The target is a Tsi6 domain-containing protein: MDAKIAVELVCASLLGEHSIPVKIRTRDRVTEEEVNELFLAIDFLIRHYREQDAVPKNLALAFVDIYAGFSVAEGFYSEDEIKRYEAIGITLQEKAYDLFEGV

The starting antibody Fv, numbered sequentially along each chain: VH: QVQLVQSGAEVKKPGASVKVSCKASGYEFTEAAYNWMRQAPGQGLEWMGWIIPKTSKTKYADKFQGRVTFTLDTSISTAYMELSRLRSDDTAVYYCARHFIMEMYLTYWGQGTLVTVSS VL: DVVMTQSPLSLPVTLGQPASISCRSSQSLVDETGNNQLHWYLQKPGQSPQLLIYKGSNRYSGVPDRFSGSGSGTDFTLKISRVEAEDVGVYYCMQSLNFHLTFGQGTKLEIK

Co-folded model of the target and the binder:
Amino acid sequence: MDAKIAVELVCASLLGEHSIPVKIRTRDRVTEEEVNELFLAIDFLIRHYREQDAVPKNLALAFVDIYAGFSVAEGFYSEDEIKRYEAIGITLQEKAYDLFEGV
Amino acid sequence: QVQLVQSGAEVKKPGASVKVSCKASGYEFTEAAYNWMRQAPGQGLEWMGWIIPKTSKTKYADKFQGRVTFTLDTSISTAYMELSRLRSDDTAVYYCARHFIMEMYLTYWGQGTLVTVSS
Amino acid sequence: DVVMTQSPLSLPVTLGQPASISCRSSQSLVDETGNNQLHWYLQKPGQSPQLLIYKGSNRYSGVPDRFSGSGSGTDFTLKISRVEAEDVGVYYCMQSLNFHLTFGQGTKLEIK
């Protein structure tokens, strides 16, 4: 597996104009496939960096604003959609902990 | 249901170019990687490279570097492969195939496009 | 480049009997997550290839349980416990390590 491609996928999914946080704010579709691909890429990187004491800065940047990116004001979405986005954000924070807590 | 439908057969002269299309349906176009393979008559499968819409990255197999270009039209969920400076040994069935980006096994294949290069 | 070698290249089999196809790589196909990046495809006459087994031993959805994959590292085997008429075609192994794909030469299975 190419770690560079996994980092690029995480960054594309969490940063920039086509990221999941932007889609949440613009009411664009966030598919289960997109979320699953993101989780798989992060899980690969957790294993790839497990015995290393550094990660690329762009990878670290992707996780800086997860809470704000996945928190949605009441009334913007249904209760089920809010719970879904919150669950994704919680999962991302848990994975970030695993990714950065390495050695 | 995921489907990949390729453009029809083509007959070309040596030195020309060919552009094969691969239209995807039944899945989000940008949530996959698209690979191109070819198979000369009576021969095995040969990988040509991939394109990933979500990251805009490409990889070309060394043999085809400089002659092949992969492009996309996301508005019609279509991937393209263009092979230039055609030779008679480029006669083959060309396949597109897709997979989840992080799962590098080709799950869905197009029906194939026969490209015949003859003088 | 990874070299993929299949054997046998031609495999005549009596209907209802087992079949076994070997695939060898020039280097280990174990990736950084511990997965074997080796997959098996069947191309039936006049058709596109179809996925049978992924990551060494995982049967793809809809593939009959008479197909199984085994092996690790550099040596892999596809087994068919009881060959049926619909199993005729060319079998390919494919490696996908480092986002680079390489096919074996193919094994033609036919009923004798």

All structures and effects described here come from a structural model and are plausible predictions, unverified by experiment.

## Heavy-chain F100D

The first variant, heavy-chain F100D in CDR-H3, ranked far worse than the starting design, which remained the parent (the best design so far). The phenylalanine had rested against target E33 and E37, and with aspartate there the antibody could not be placed reliably. A carboxylate beside two glutamates probably caused repulsion.

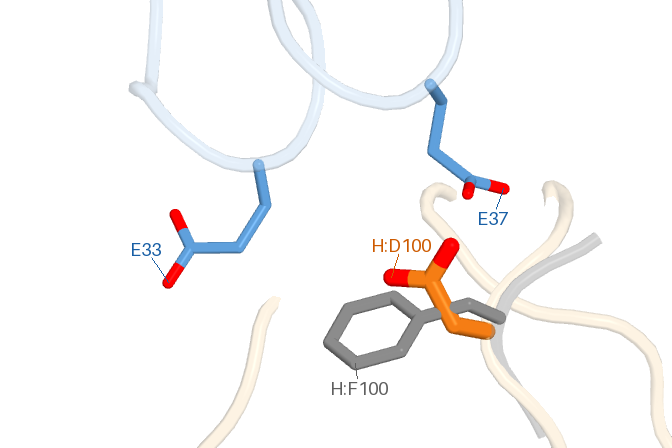
Heavy-chain F100D is overlaid on the parent's pose, with the old side chain gray, the new one orange and target E33 and E37 blue. Dashes in these pictures mark polar contacts in a single prediction; some don't hold up in repeat predictions, and the text doesn't count them.

## Heavy-chain E31V

In CDR-H1, heavy-chain E31V was computed to be favorable and became the parent. The glutamate had pressed against target E34, bringing two negative charges together. Valine kept that contact and added target E33, although light-chain F99 lost touch with target D2. The likely benefit was relief of repulsion, with a small nonpolar group left to lie along the glutamates' carbon stems.

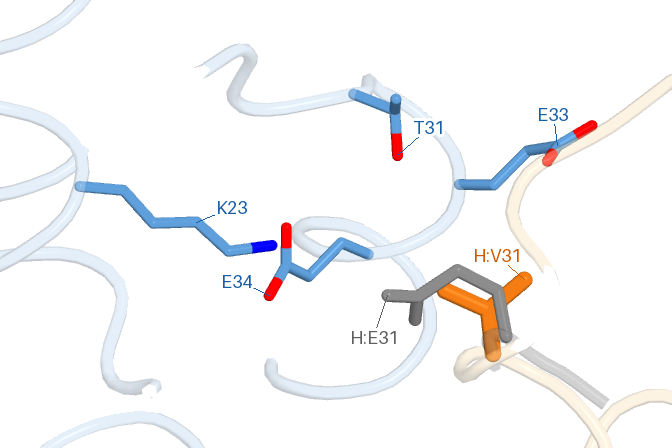
Heavy-chain E31V is shown with target K23, T31, E33 and E34.

## Heavy-chain T55I

Heavy-chain T55I, in CDR-H2, ranked better and was carried forward. Threonine had met only target E8, whereas isoleucine also reached I5 and L9, hydrophobic neighbors on the same helix that probably suited a larger nonpolar side chain. Among other shifts, heavy-chain K57 gained a salt bridge to target E8, and heavy-chain M102 lost its packing against target M1 and E37.

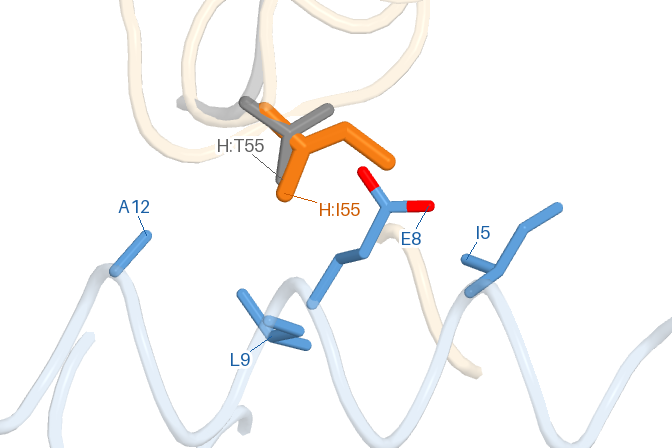
Heavy-chain T55I is shown with target I5, E8, L9 and A12.

## Heavy-chain K57I

The nearby substitution heavy-chain K57I left the ranking about the same and was not kept. Lysine had lain against target E8 and paired with its charge. Isoleucine gave up the salt bridge but touched both target I5 and E8, while heavy-chain K54 and I101 lost some packing. Either the changes offset one another or the salt bridge was worth little.

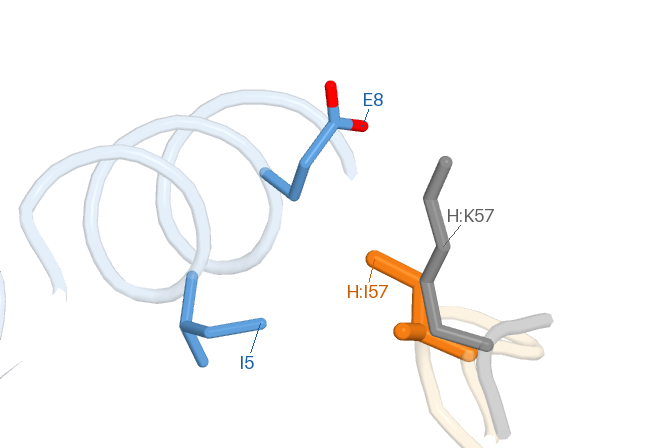
Heavy-chain K57I is shown with target I5 and E8.

## Heavy-chain I55E

Heavy-chain I55E was computed to be strongly unfavorable. Isoleucine had covered target I5, E8 and L9, but the variant gave no dependable binding arrangement. In the parent's geometry, glutamate would sit beside an acid and two hydrophobic residues. This suggests that the advantage of isoleucine over threonine depended on nonpolar character and not simply on length.

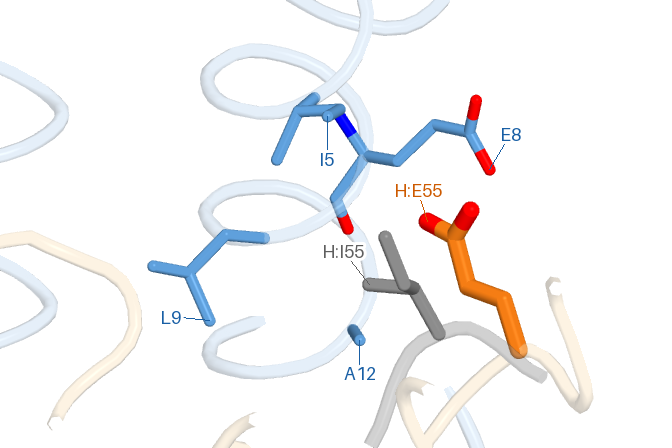
Heavy-chain I55E is overlaid on the parent's pose beside target I5, E8, L9 and A12.

## Heavy-chain I101A

With heavy-chain I101A in CDR-H3, the design ranked worse. Alanine retained the backbone hydrogen bond to target E37 but lost isoleucine's packing against target L9 and E37. The adjacent heavy-chain M102 also lost its own backbone hydrogen bond to target E37. The isoleucine therefore seemed both to cover the target and to hold the loop in position.

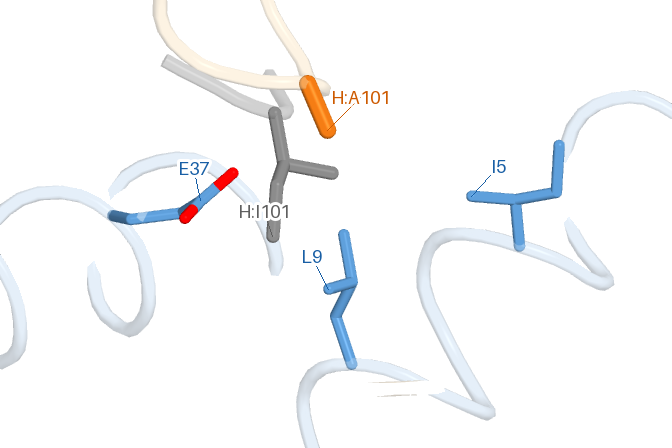
Heavy-chain I101A is shown with target I5, L9 and E37.

## Heavy-chain V31K

Heavy-chain V31K ranked far worse than the parent. Valine had sat against target E34, and the lysine variant yielded no trustworthy pose from which to read contacts. A positive charge might look attractive beside a glutamate, yet valine outranked both charged residues tried here. The site may be too tight for a long charged side chain, or nearby target K23 may oppose lysine.

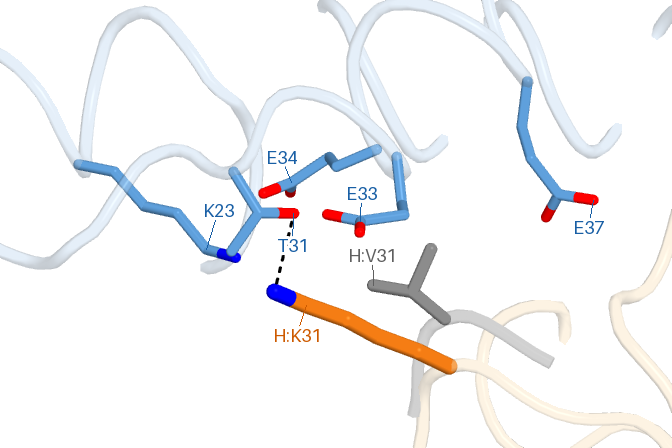
Heavy-chain V31K is shown with target K23, T31, E33, E34 and E37.

## Heavy-chain I52T

The CDR-H2 substitution heavy-chain I52T was computed to be unfavorable. Isoleucine had only grazed target I5, and threonine made no consistent contact. Meanwhile, packing against target E37 passed from heavy-chain I101 to M102. These small changes do not readily explain the result, though the isoleucine may have supported the surrounding loops.

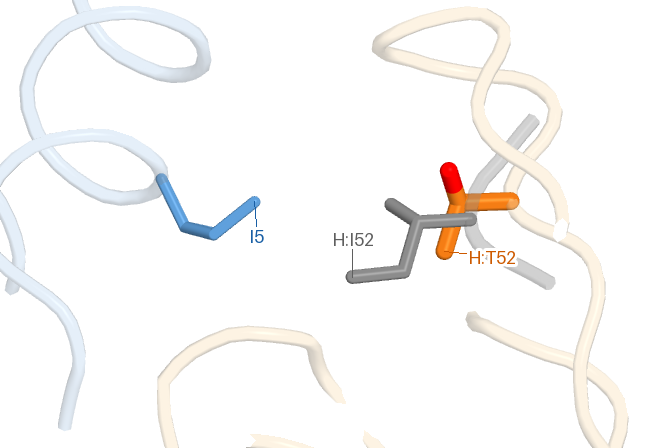
Heavy-chain I52T is shown with target I5.

## Light-chain T33D

Light-chain T33D, in CDR-L1, ranked better and became the new parent. Threonine had leaned on target F44 and R47, while aspartate formed a salt bridge with R47. Elsewhere, heavy-chain M102 regained its packing against target M1 and E37, and heavy-chain I101 and E103 lost some of theirs. Charge pairing is the simplest explanation for the gain, since this acid faced a basic part of the target.

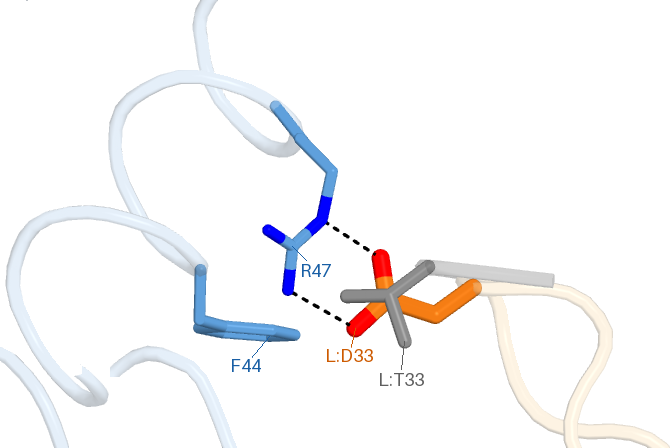
Light-chain T33D is shown with target F44 and R47.

## Light-chain E32Q

One position earlier, light-chain E32Q ranked worse. Glutamate had contacted target F44 and H48 and hydrogen-bonded to the histidine. Glutamine preserved all of this and added a hydrogen bond to the backbone of target F44, so the contacts do not account for the decline. The negative charge itself may have mattered near target R47 and H48.

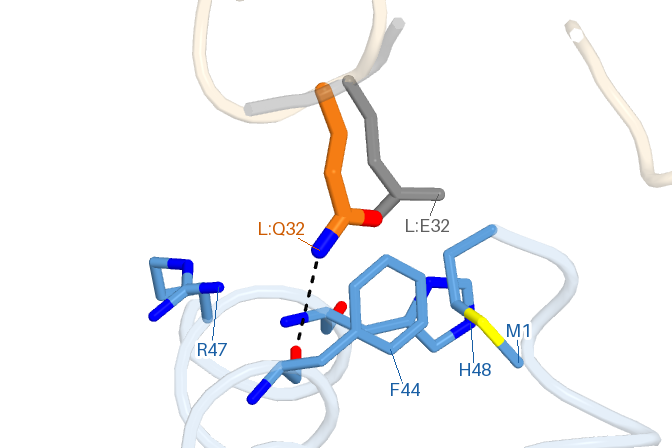
Light-chain E32Q is shown with target M1, F44, R47 and H48.

## Heavy-chain K57L

Heavy-chain K57L was computed to be roughly neutral, and the parent stayed as it was. Leucine lost both the packing and the salt bridge with target E8 and found no lasting partner. Together with the isoleucine variant, this suggests that the lysine contributed little. Exposed salt bridges often do, because water already solvates both charges well.

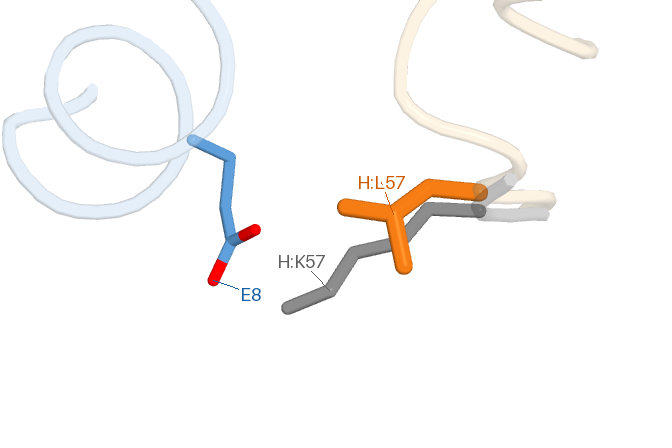
Heavy-chain K57L is shown with target E8.

## Light-chain D31I

The variant carrying light-chain D31I in CDR-L1 ranked worse. Both side chains merely brushed target M1. However, the neighboring light-chain E32 stopped packing against target H48, and packing against target E37 moved from heavy-chain M102 to I101. The cost was perhaps indirect, with aspartate helping to shape the loop that presented its neighbor.

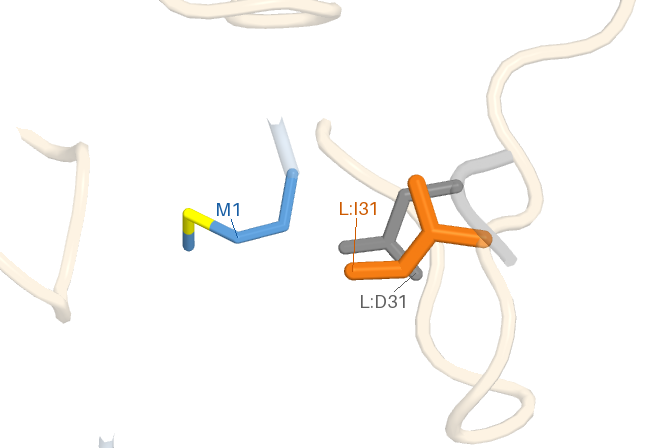
Light-chain D31I is shown with target M1.

## Heavy-chain M102F

In CDR-H3, heavy-chain M102F was computed to be highly unfavorable. Methionine had nestled among target M1, L9, E37, L40 and A41, with its backbone hydrogen-bonded to E37. Phenylalanine kept the hydrophobic partners and reached target F44, but lost both interactions with target E37. The rigid ring probably could not fit where the flexible methionine had without displacing the backbone.

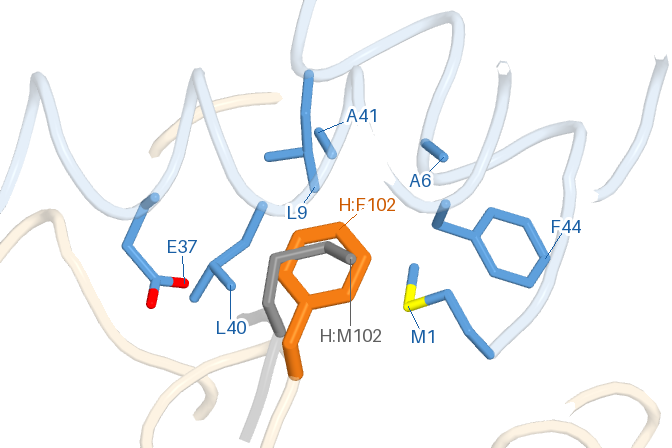
Heavy-chain M102F is shown with target M1, A6, L9, E37, L40, A41 and F44.

## Heavy-chain F100R

Heavy-chain F100R ranked about level with the parent and was not adopted. Phenylalanine's packing against target E33 and E37 gave way to a salt bridge with E37, and heavy-chain K54 gained a hydrogen bond to the backbone of target H18. Since the ring was replaceable, the earlier aspartate result more likely reflected its negative charge.

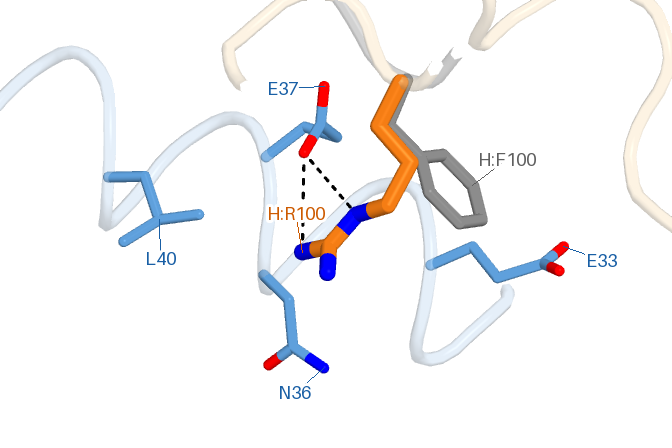
Heavy-chain F100R is shown with target E33, N36, E37 and L40.

## Heavy-chain M104Y

Farther along CDR-H3, heavy-chain M104Y ranked worse. Methionine had lain against target M1, whereas tyrosine lost that contact and only skimmed target D2. A flexible nonpolar side chain apparently suited the target's N-terminus better than a bulky ring with a polar tip.

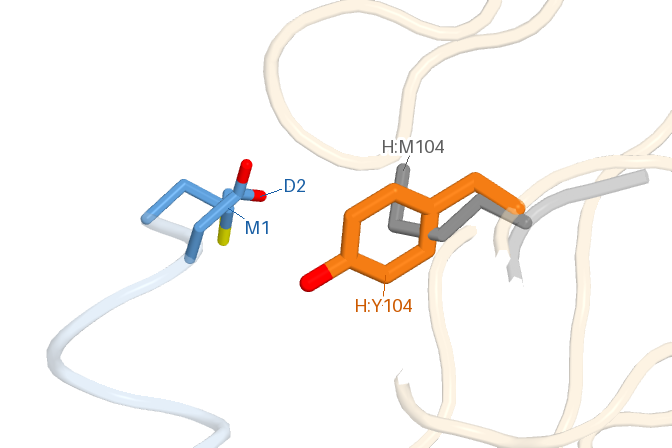
Heavy-chain M104Y is shown with target M1 and D2.

## Heavy-chain F100P

Heavy-chain F100P was computed to be favorable and was carried forward. Proline made only glancing contact with target E37, where phenylalanine had covered both E33 and E37. Heavy-chain K54 traded packing against target L9 and S13 for a hydrogen bond to the backbone of target H18, but that bond had also appeared in the neutral arginine variant. The contacts thus leave the gain unexplained. Proline restricts the backbone and may have steadied a useful CDR-H3 conformation.

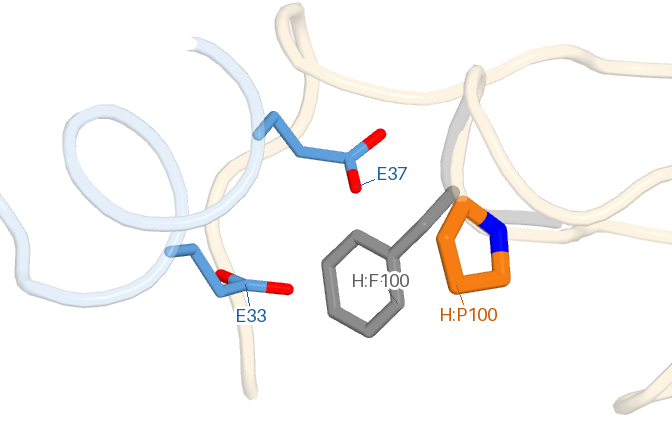
Heavy-chain F100P is shown with target E33 and E37.

## Heavy-chain E28K

The charge reversal heavy-chain E28K, in CDR-H1, ranked far worse. Glutamate had rested on target T31 and made a backbone hydrogen bond to target E33, and lysine held neither. Among wider changes, heavy-chain V31, K54 and M102 lost contact with target E37, H18 and F44, respectively, although the first two gained other partners. The substitution may have shifted how the antibody sat, outweighing any attraction to nearby acids.

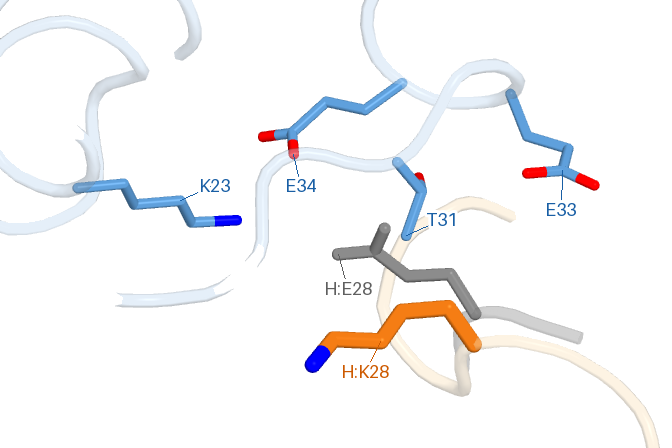
Heavy-chain E28K is shown with target K23, T31, E33 and E34.

## Light-chain F99I

Light-chain F99I, in CDR-L3, made no clear difference to the ranking and was not kept. Phenylalanine had spanned target M1, D2 and I5, while isoleucine touched only D2. The ring's additional contacts therefore seemed to add little.

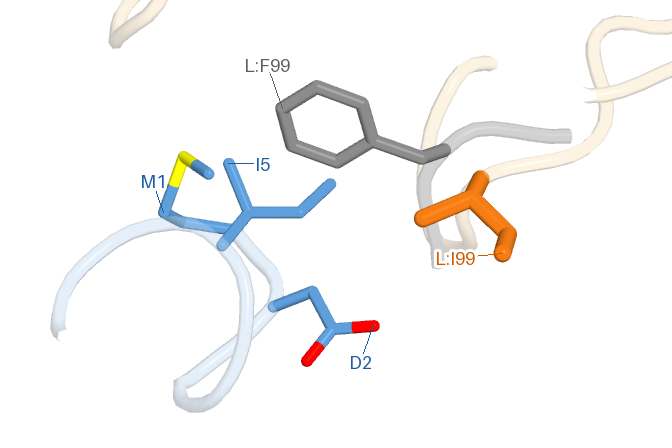
Light-chain F99I is shown with target M1, D2 and I5.

## What the predictions favor

The best design combined heavy-chain E31V, T55I and F100P with light-chain T33D. It ranked far better than the start, and its interface was predicted with confidence.

Its sequence: VH: QVQLVQSGAEVKKPGASVKVSCKASGYEFTVAAYNWMRQAPGQGLEWMGWIIPKISKTKYADKFQGRVTFTLDTSISTAYMELSRLRSDDTAVYYCARHPIMEMYLTYWGQGTLVTVSS VL: DVVMTQSPLSLPVTLGQPASISCRSSQSLVDEDGNNQLHWYLQKPGQSPQLLIYKGSNRYSGVPDRFSGSGSGTDFTLKISRVEAEDVGVYYCMQSLNFHLTFGQGTKLEIK

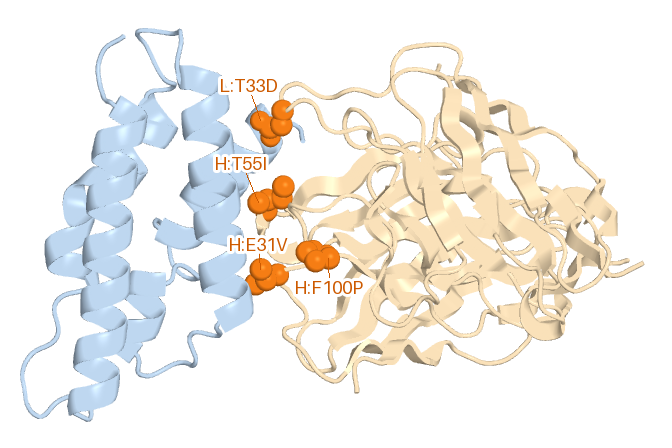
The final complex is shown with the target pale blue, the antibody pale orange and the side chains that differ from the start as orange spheres.

At the center of the interface, the predictions favor isoleucine at heavy-chain 101 and methionine at heavy-chain 102. Together these cover the hydrophobic surface around target L9, L40, A41 and F44, while their backbones hydrogen-bond to target E37. They are best flanked, among the residues tried, by proline at heavy-chain 100 and methionine at heavy-chain 104.

Around that center, the predictions favor a small nonpolar residue at heavy-chain 31 beside target E34, and isoleucines at heavy-chain 52 and 55 near target I5. Acidic residues are preferred at heavy-chain 28 and at light-chain 31 to 33, in the loop facing target R47 and H48. Heavy-chain 57 and light-chain 99 appear more tolerant, at least of aliphatic replacements.

The changes to avoid most, given their large predicted penalties, are an acid at heavy-chain 55 or 100, lysine at heavy-chain 28 or 31, and phenylalanine at heavy-chain 102.